Biochemist: The target is a DNA-binding NarL/FixJ family response regulator from Rhodothermales, possibly just one domain of it.

Target sequence: MPDQSTTHIQTFLVDDHPAILEAIRNRIDDTLDVEVCGMATSSDEAFRKIEDMEPDTAVVDISLEDAHGLDLVQNLQSQCPEVQVVVYSMYDEMVYAERAIQAGASGYLMKDQPTEDLIEAIRVVDGGRSS

Starting minibinder: QPLRDRVRFLFVVKRKPGAEPVPLRIIPRFLNEDGDEALYTVILKDGRRREVRLREGESATVRLAPDQTLIIRYRRRAQ

Modelled complex:
Amino acid sequence: MPDQSTTHIQTFLVDDHPAILEAIRNRIDDTLDVEVCGMATSSDEAFRKIEDMEPDTAVVDISLEDAHGLDLVQNLQSQCPEVQVVVYSMYDEMVYAERAIQAGASGYLMKDQPTEDLIEAIRVVDGGRSS
Amino acid sequence: QPLRDRVRFLFVVKRKPGAEPVPLRIIPRFLNEDGDEALYTVILKDGRRREVRLREGESATVRLAPDQTLIIRYRRRAQ
């Protein structure tokens, strides 16, 4: 029988606020092509799980309690270079987009944007429809 | 109402998984007091400059390397 779900983008979520993780997951659950494969509320937990799971994308909040927001992004690019990182942040893109991209992120948007924009960013960085 | 008060820009780098990130600089500015244009100067690793001029609703692409493209997309600023 054909497998109905072989093409979902496997996405890992990182945010130190569980309600934000649940809100993003709920919106992703409504999609046909993106799936949450794991979550973490700290940088250390995120790094270990992402290294083990090797998701397609990781959505990373850089205002984690760890105080070094882009360190996770840098560590993922060094150790898990095939994981596409989208930074999802409280910080203004005019100040932080360059820094995030230089650290290795493939996407940057602010949390004040609708979750639909985050989902589209995930699709674009993954290469979406191979078009 | 100036663009900087009601618009954001999403930044995305499209590249193959595992590709080495290309060093770059992105220098933003708004071009006038009425604020209907944003200018981004993208400076590439080899020193080349690319100017990106955007109004509301516009998107742009900048080739960073043969296998990497920066995409700057319009987004309305949420309140």
């Amino acid at each position: 029988m054909p497998d109905q779900s072989t093409t979902h983008i496997q996405t890992f979520l990182v945010d130190d606020h569980p309600a934000i993780l649940e809100a993003i997951r709920n919106r992703i659950d409504d999609t046909l092509d993106v799936e949450v494969c794991g979550m973490a509320t700290s940088s250390d937990e995120a790094f270990r799980k992402i290294e083990d799971m090797e998701p397609d994308t990781a959505v990373v909040d850089i205002s984690l309690e760890d105080a070094h927001g882009l360190d996770l992004v840098q560590n993922l690019q060094s150790q898990c270079p095939e994981v596409q990182v989208v930074v999802y942040s409280m910080y203004d893109e005019m100040v932080y987009a360059e820094r995030a991209i230089q650290a290795g992120a493939s996407g940057y948007l602010m949390k004040d944007q609708p979750t639909e924009d985050l989902i589209e960013a995930i699709r674009v960085v993954d290469g979406g429809r191979s078009s | 109402q100036p663009l900087r008060d009601r618009v954001r820009f999403l930044f995305v780098v499209k590249r193959k998984p595992g590709a080495e990130p290309v060093p770059l600089r992105i220098i933003p500015r708004f071009l006038n007091e009425d604020g209907d244009e944003a200018l981004y100067t993208v400076i590439l690793k080899d020193g080349r400059r690319r100017e990106v001029r955007l109004r509301e609703g516009e998107s742009a692409t900048v080739r960073l390397a043969p296998d990497q493209t920066l995409i700057i997309r319009y987004r309305r600023r949420a309140q």

Structural biologist: All structures and binding effects here are computed predictions, and none is measured.

Biochemist: What does I26L do in the binder's second strand?

Structural biologist: Predicted binding is much weaker. I26 rests against target E98 and hydrogen-bonds to it through its backbone. Leucine only shifts a branch point, yet the variant has no reliable placement on the target. We keep the starting design as the parent.

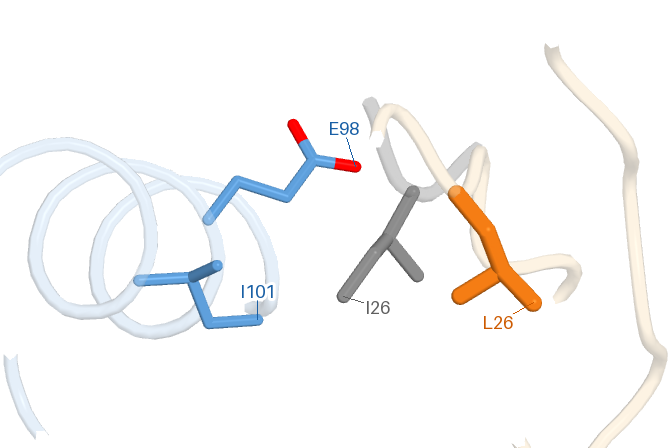
I26L near target E98 and I101, with the old side chain gray, the new one orange and target residues blue. Throughout, dashed lines are the polar contacts of just the one model drawn; a bond that most other predictions lack is treated as absent in the text.

Biochemist: And L10Q, in the first strand?

Structural biologist: It ranks far lower and is dropped. L10 lies against target L109, while the glutamine variant cannot be positioned with confidence. Losing a hydrophobic contact may be costly in this parent.

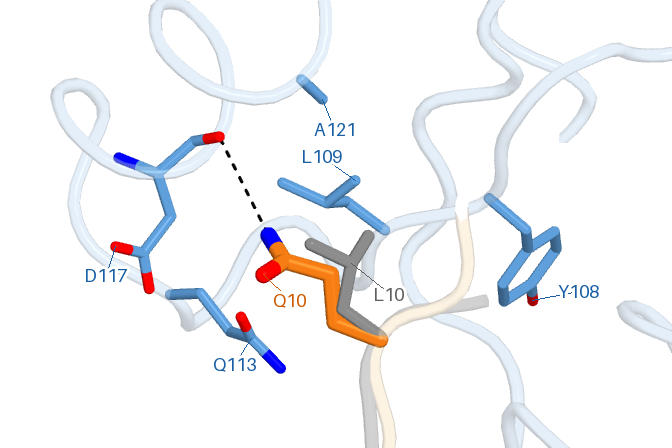
L10Q beside target L109, Q113 and D117.

Biochemist: What about V7R in the first strand, with K16H in the following loop?

Structural biologist: The pair is predicted to be very harmful, so the parent stays. V7 only grazes target E93, and K16 target Q84. Such faint contacts don't explain why the binding mode becomes uncertain.

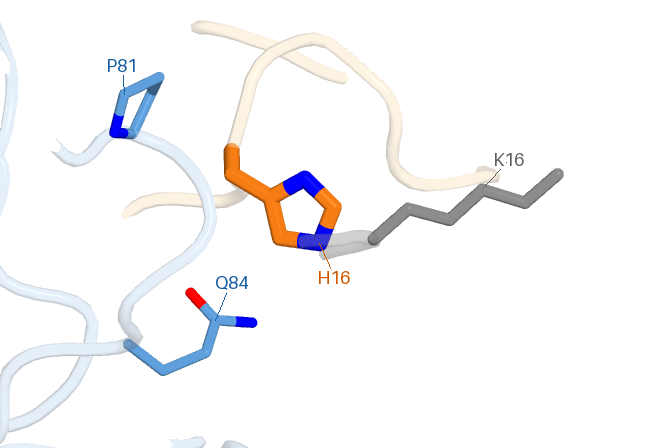
K16H overlaid on the parent's pose, near target P81 and Q84.

Biochemist: How does Y40F fare in the third strand?

Structural biologist: The modelled interaction gets much stronger, making this the new parent. Both rings touch target M94, and shedding the hydroxyl may suit that nonpolar neighbor. Elsewhere, binder K14 gains contact with target V124, and binder R77 with target D112.

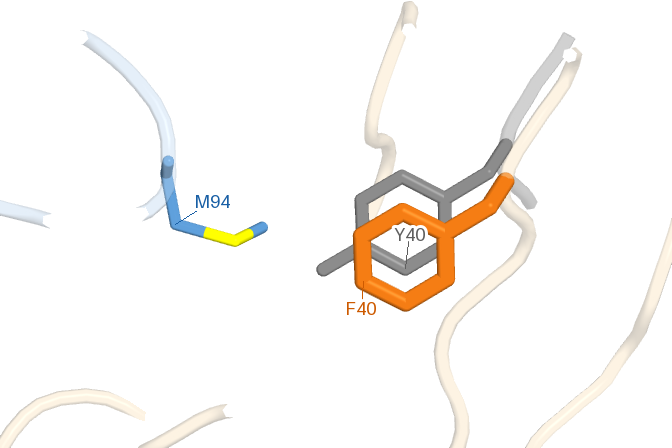
Y40F beside target M94.

Biochemist: Suppose L10Q and I26L now go in together?

Structural biologist: This step ranks higher, and both are carried forward. Q10 keeps the contact with target L109 and adds hydrogen bonds to Q113 and D117, which leucine's side chain cannot make. L26 keeps the backbone bond to target E98 and also reaches A97. Each was predicted to hurt alone before Y40F, so context matters, though their shares of the gain are unknown.

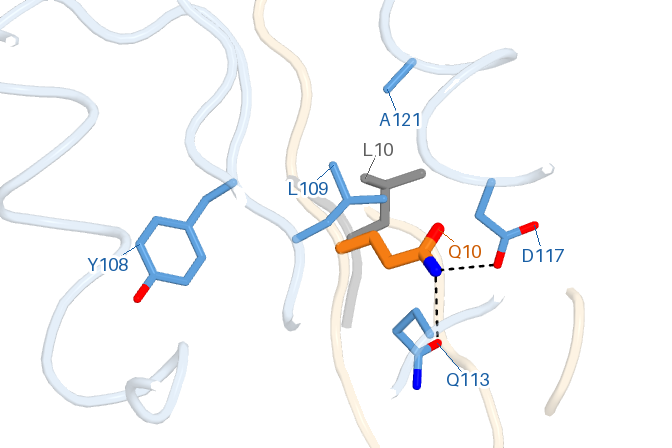
L10Q among target L109, Q113 and D117.

Biochemist: What happens with F11R, in the first strand?

Structural biologist: Predicted binding is weaker, and F11 stays. Its ring meets target E93, A97 and Y108. Arginine keeps the backbone bond to Y108 and forms a salt bridge with E93, but binder L26 loses target A97 and binder F40 loses target M94. The charge pair apparently cannot make up for the altered packing.

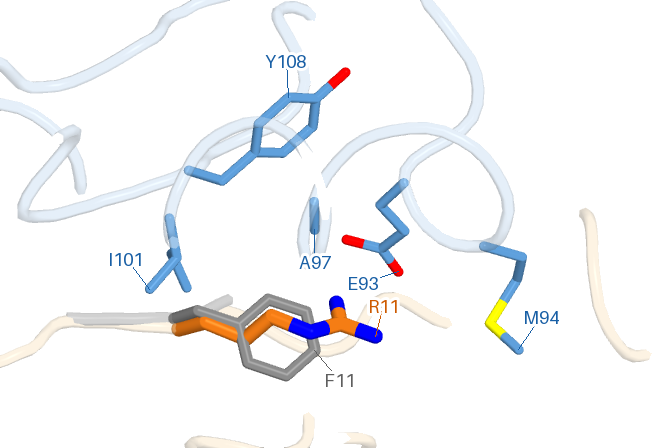
F11R with target E93, A97, I101 and Y108.

Biochemist: And L24G in a loop, with R75K in the sixth strand?

Structural biologist: Together they rank far lower and are discarded. L24 makes only light contact, G24 bonds through its backbone to target Q102, and lysine preserves R75's salt bridge to target D117. However, binder F9 and Q10 lose hydrogen bonds to target E93 and Q113. Either substitution could be responsible.

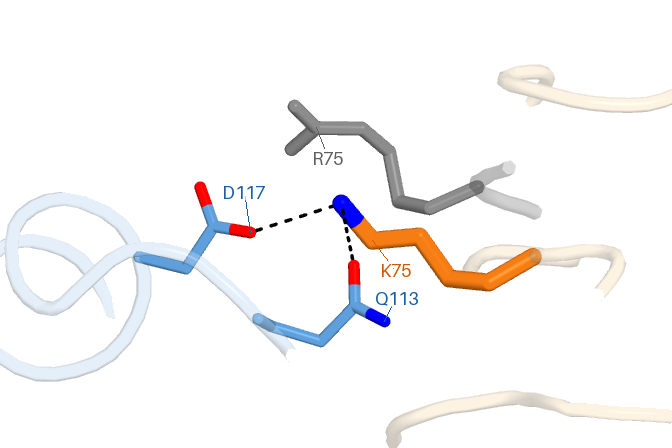
R75K near target Q113 and D117.

Biochemist: What of K14P in the first strand and R48E in the fourth?

Structural biologist: They are predicted to be harmless but no help, so the parent is unchanged. K14 leans on target V124, which proline merely brushes, and neither residue at binder position 48 has a lasting target contact. Binder R15 gains a hydrogen bond to the backbone of target I101, perhaps offsetting the lost packing.

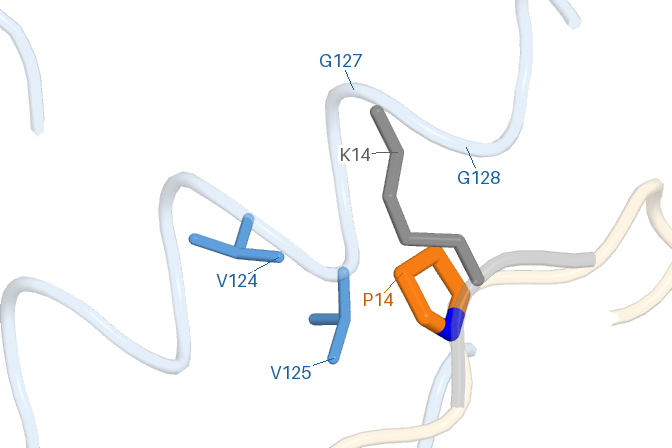
K14P near target V124, V125 and G128.

Biochemist: How about F11N, with R77H in the loop after the sixth strand?

Structural biologist: The modelled interaction gets weaker, and neither is kept. N11 retains the backbone bond to target Y108 but none of the ring's packing. H77 gives up arginine's salt bridge to target D112. Both losses are plausible causes.

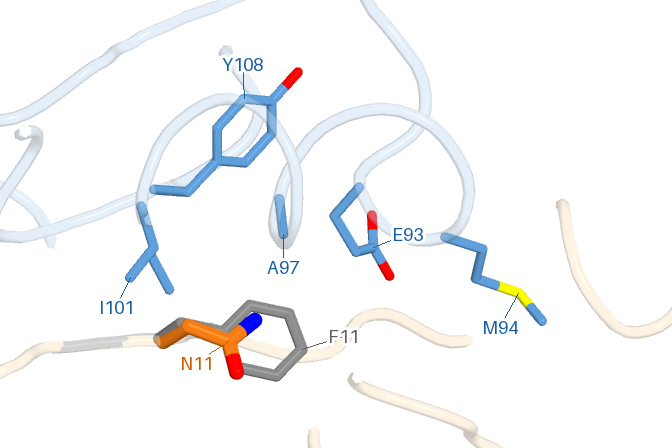
F11N with target E93, A97 and Y108.

Biochemist: What do P23E, in a loop, and R76F, in the sixth strand, do?

Structural biologist: Predicted binding is far weaker, so we leave them out. P23 just skims target Q102, and R76 target Q113. The variant has no dependable docking arrangement, which those contacts don't account for.

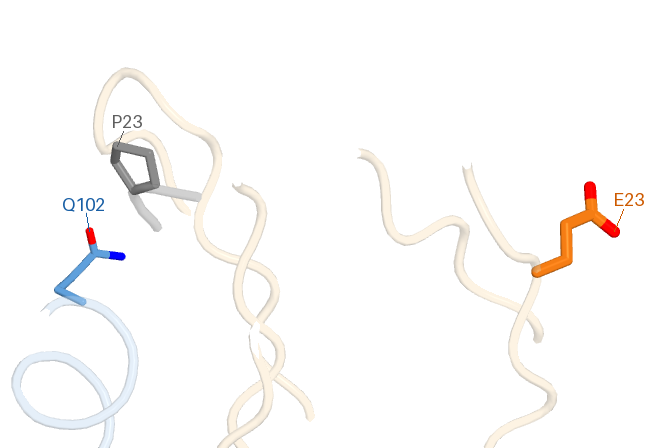
P23E overlaid on the parent's pose, near target Q102.

Biochemist: And L26S with R76K?

Structural biologist: That variant ranks much lower and is set aside. Its position on the target is uncertain. Serine is probably too small and polar to replace leucine against target A97 and E98, but R76K could also contribute, despite keeping the charge.

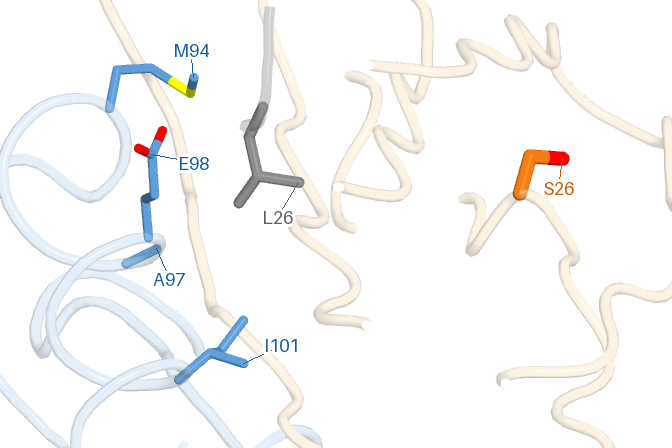
L26S overlaid on the parent's pose, near target A97, E98 and I101.

Biochemist: What does L24K do alone?

Structural biologist: It is predicted to be harmful, and L24 remains. Both side chains lightly touch target I101 and Q102. Binder Q10 trades its hydrogen bond to target Q113 for one to the M110 backbone, and binder F9 loses its bond to target E93. The cost may lie in that rearranged first strand.

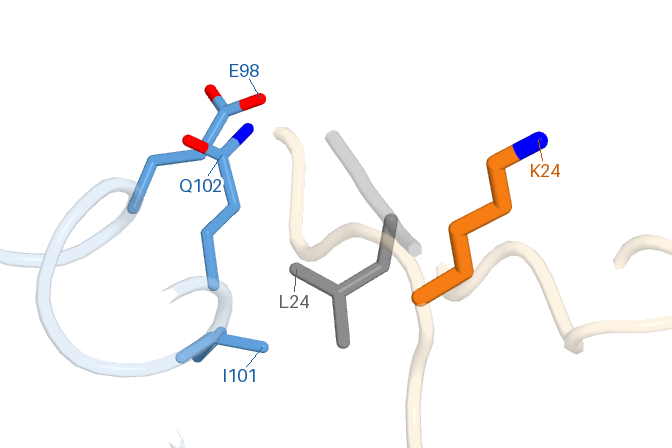
L24K near target E98, I101 and Q102.

Biochemist: What about F9I and F11I, both in the first strand?

Structural biologist: Predicted binding is about the same, so the parent stands. The backbone bonds to target E93 and Y108 survive. The rings' packing is lost, but I11 reaches target I101 and binder R8 gains a salt bridge with target E93. Aromatic rings therefore seem dispensable here.

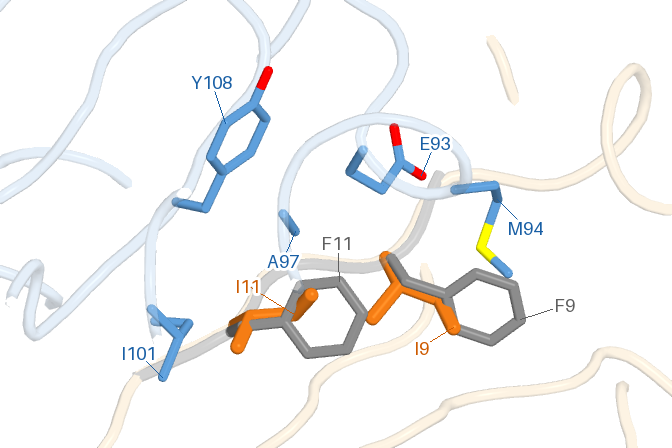
F9I and F11I with target E93, M94, I101 and Y108.

Biochemist: And R76Y by itself?

Structural biologist: The modelled interaction gets far weaker, and R76 is retained. No trustworthy complex emerges, although arginine hardly contacts target Q113. All three variants changing this position behave this way, so it may support the binder's own structure, but that is only an inference.

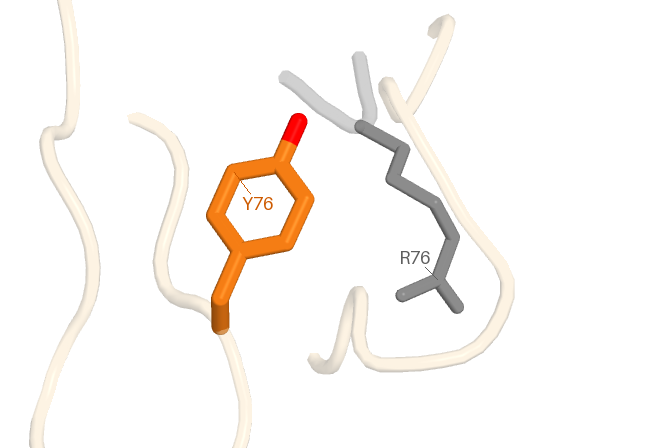
R76Y overlaid on the parent's pose, with no target residue close enough to draw.

Biochemist: How do R15M, in a loop, and L70M, in the sixth strand, fare?

Structural biologist: They are predicted to be very harmful and are not adopted. R15 hydrogen-bonds to the backbone of target G104 and A105, which methionine's side chain cannot do. Position 70 only grazes target I101 either way. R15M is the likelier cause, though it isn't isolated.

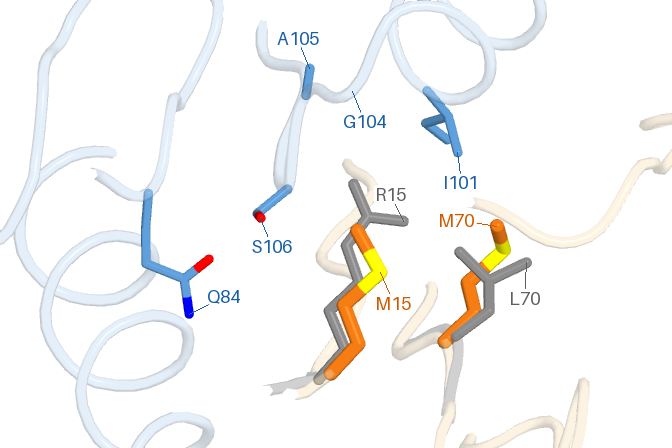
R15M and L70M with target I101, G104, A105 and S106.

Biochemist: What happens with F11Y and F40Q?

Structural biologist: Predicted binding is stronger, and this becomes the parent. Y11 keeps the backbone bond to target Y108 and lies against E93, A97 and now I101. Q40 lets go of target M94, while binder F30 regains the contact with it that was lost in step five. Neither substitution can be credited alone, but a ring at position 40 is evidently optional here.

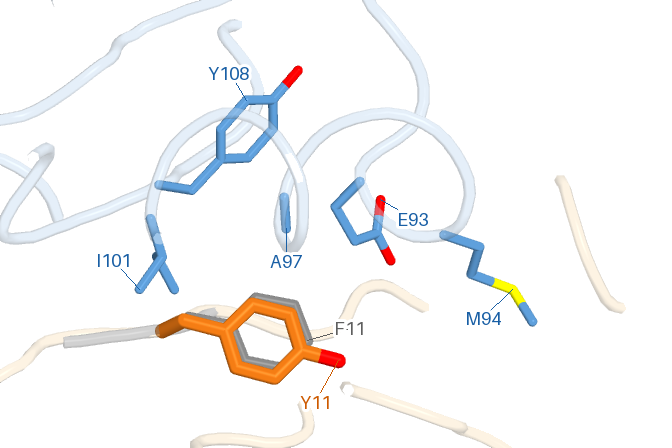
F11Y with target E93, A97, I101 and Y108.

Biochemist: And R77K with A78S, in the loop at the binder's C-terminus?

Structural biologist: The pair ranks far lower, so the parent stays. R77 forms a salt bridge with target D112, while A78 bonds to that residue's backbone and nestles against Q113 and P114. The variant's placement is unreliable. Lysine's shorter reach or serine's polarity might disturb this patch.

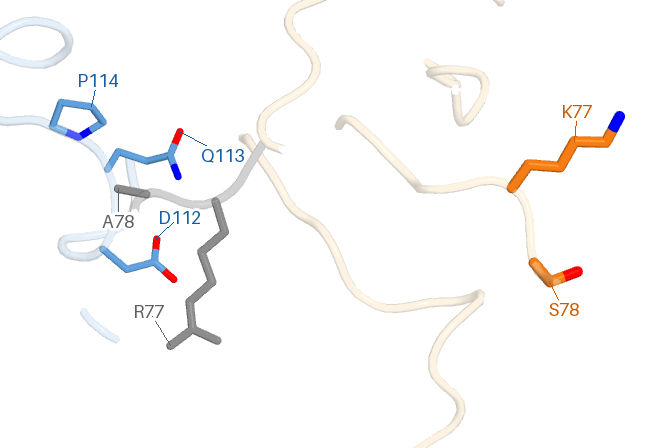
R77K and A78S overlaid on the parent's pose, near target D112, Q113 and P114.

Biochemist: What does P28F do in the second strand?

Structural biologist: The modelled interaction gets weaker, and P28 is kept. Both residues sit against target M94, so the contacts offer no explanation. Proline's rigidity may help shape the strand.

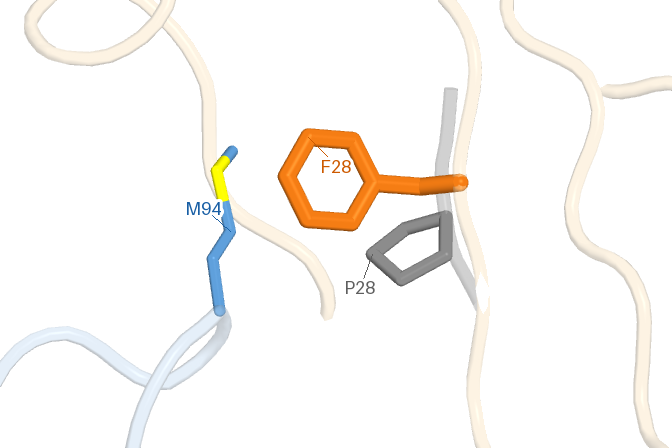
P28F beside target M94.

Biochemist: Which design ranks highest overall?

Structural biologist: The one from step sixteen, carrying L10Q, F11Y, I26L and Y40Q. It ranks far above the start, with a confidently predicted interface.

Final sequence: QPLRDRVRFQYVVKRKPGAEPVPLRLIPRFLNEDGDEALQTVILKDGRRREVRLREGESATVRLAPDQTLIIRYRRRAQ

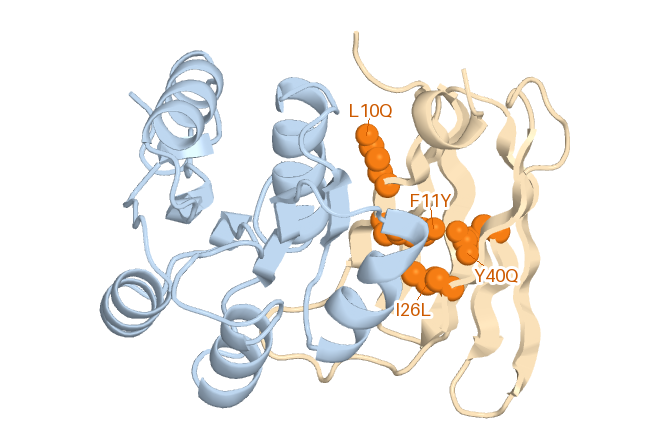
The final complex, with the target pale blue, the binder pale orange and side chains that differ from the start as orange spheres.

Biochemist: So what does this target want from a binder?

Structural biologist: The predictions favor a strand that pairs with the target's backbone, binder Y11 with Y108 and binder V13 with S106. Position 11 does best with a bulky, uncharged side chain near target A97 and I101, with binder L26 against target A97 and E98, and binder P28 and F30 covering target M94.

Around that core, they favor hydrogen-bonding side chains: binder R15 toward the target's G104 loop and, in the later designs, binder Q10 toward target Q113 and D117. Binder R8 and R77 pair with target D112, and binder R75 with target D117, while the small A78 fits beside target P114.

They disfavor arginine at binder position 11, lysine at 24, phenylalanine at 28 and replacing R76. Small polar residues at 11 or 26, and changes to R15, R77 or A78, also look risky, though that evidence comes only from paired substitutions. Finally, a substitution's predicted effect can depend on the rest of the binder, as L10Q and I26L show.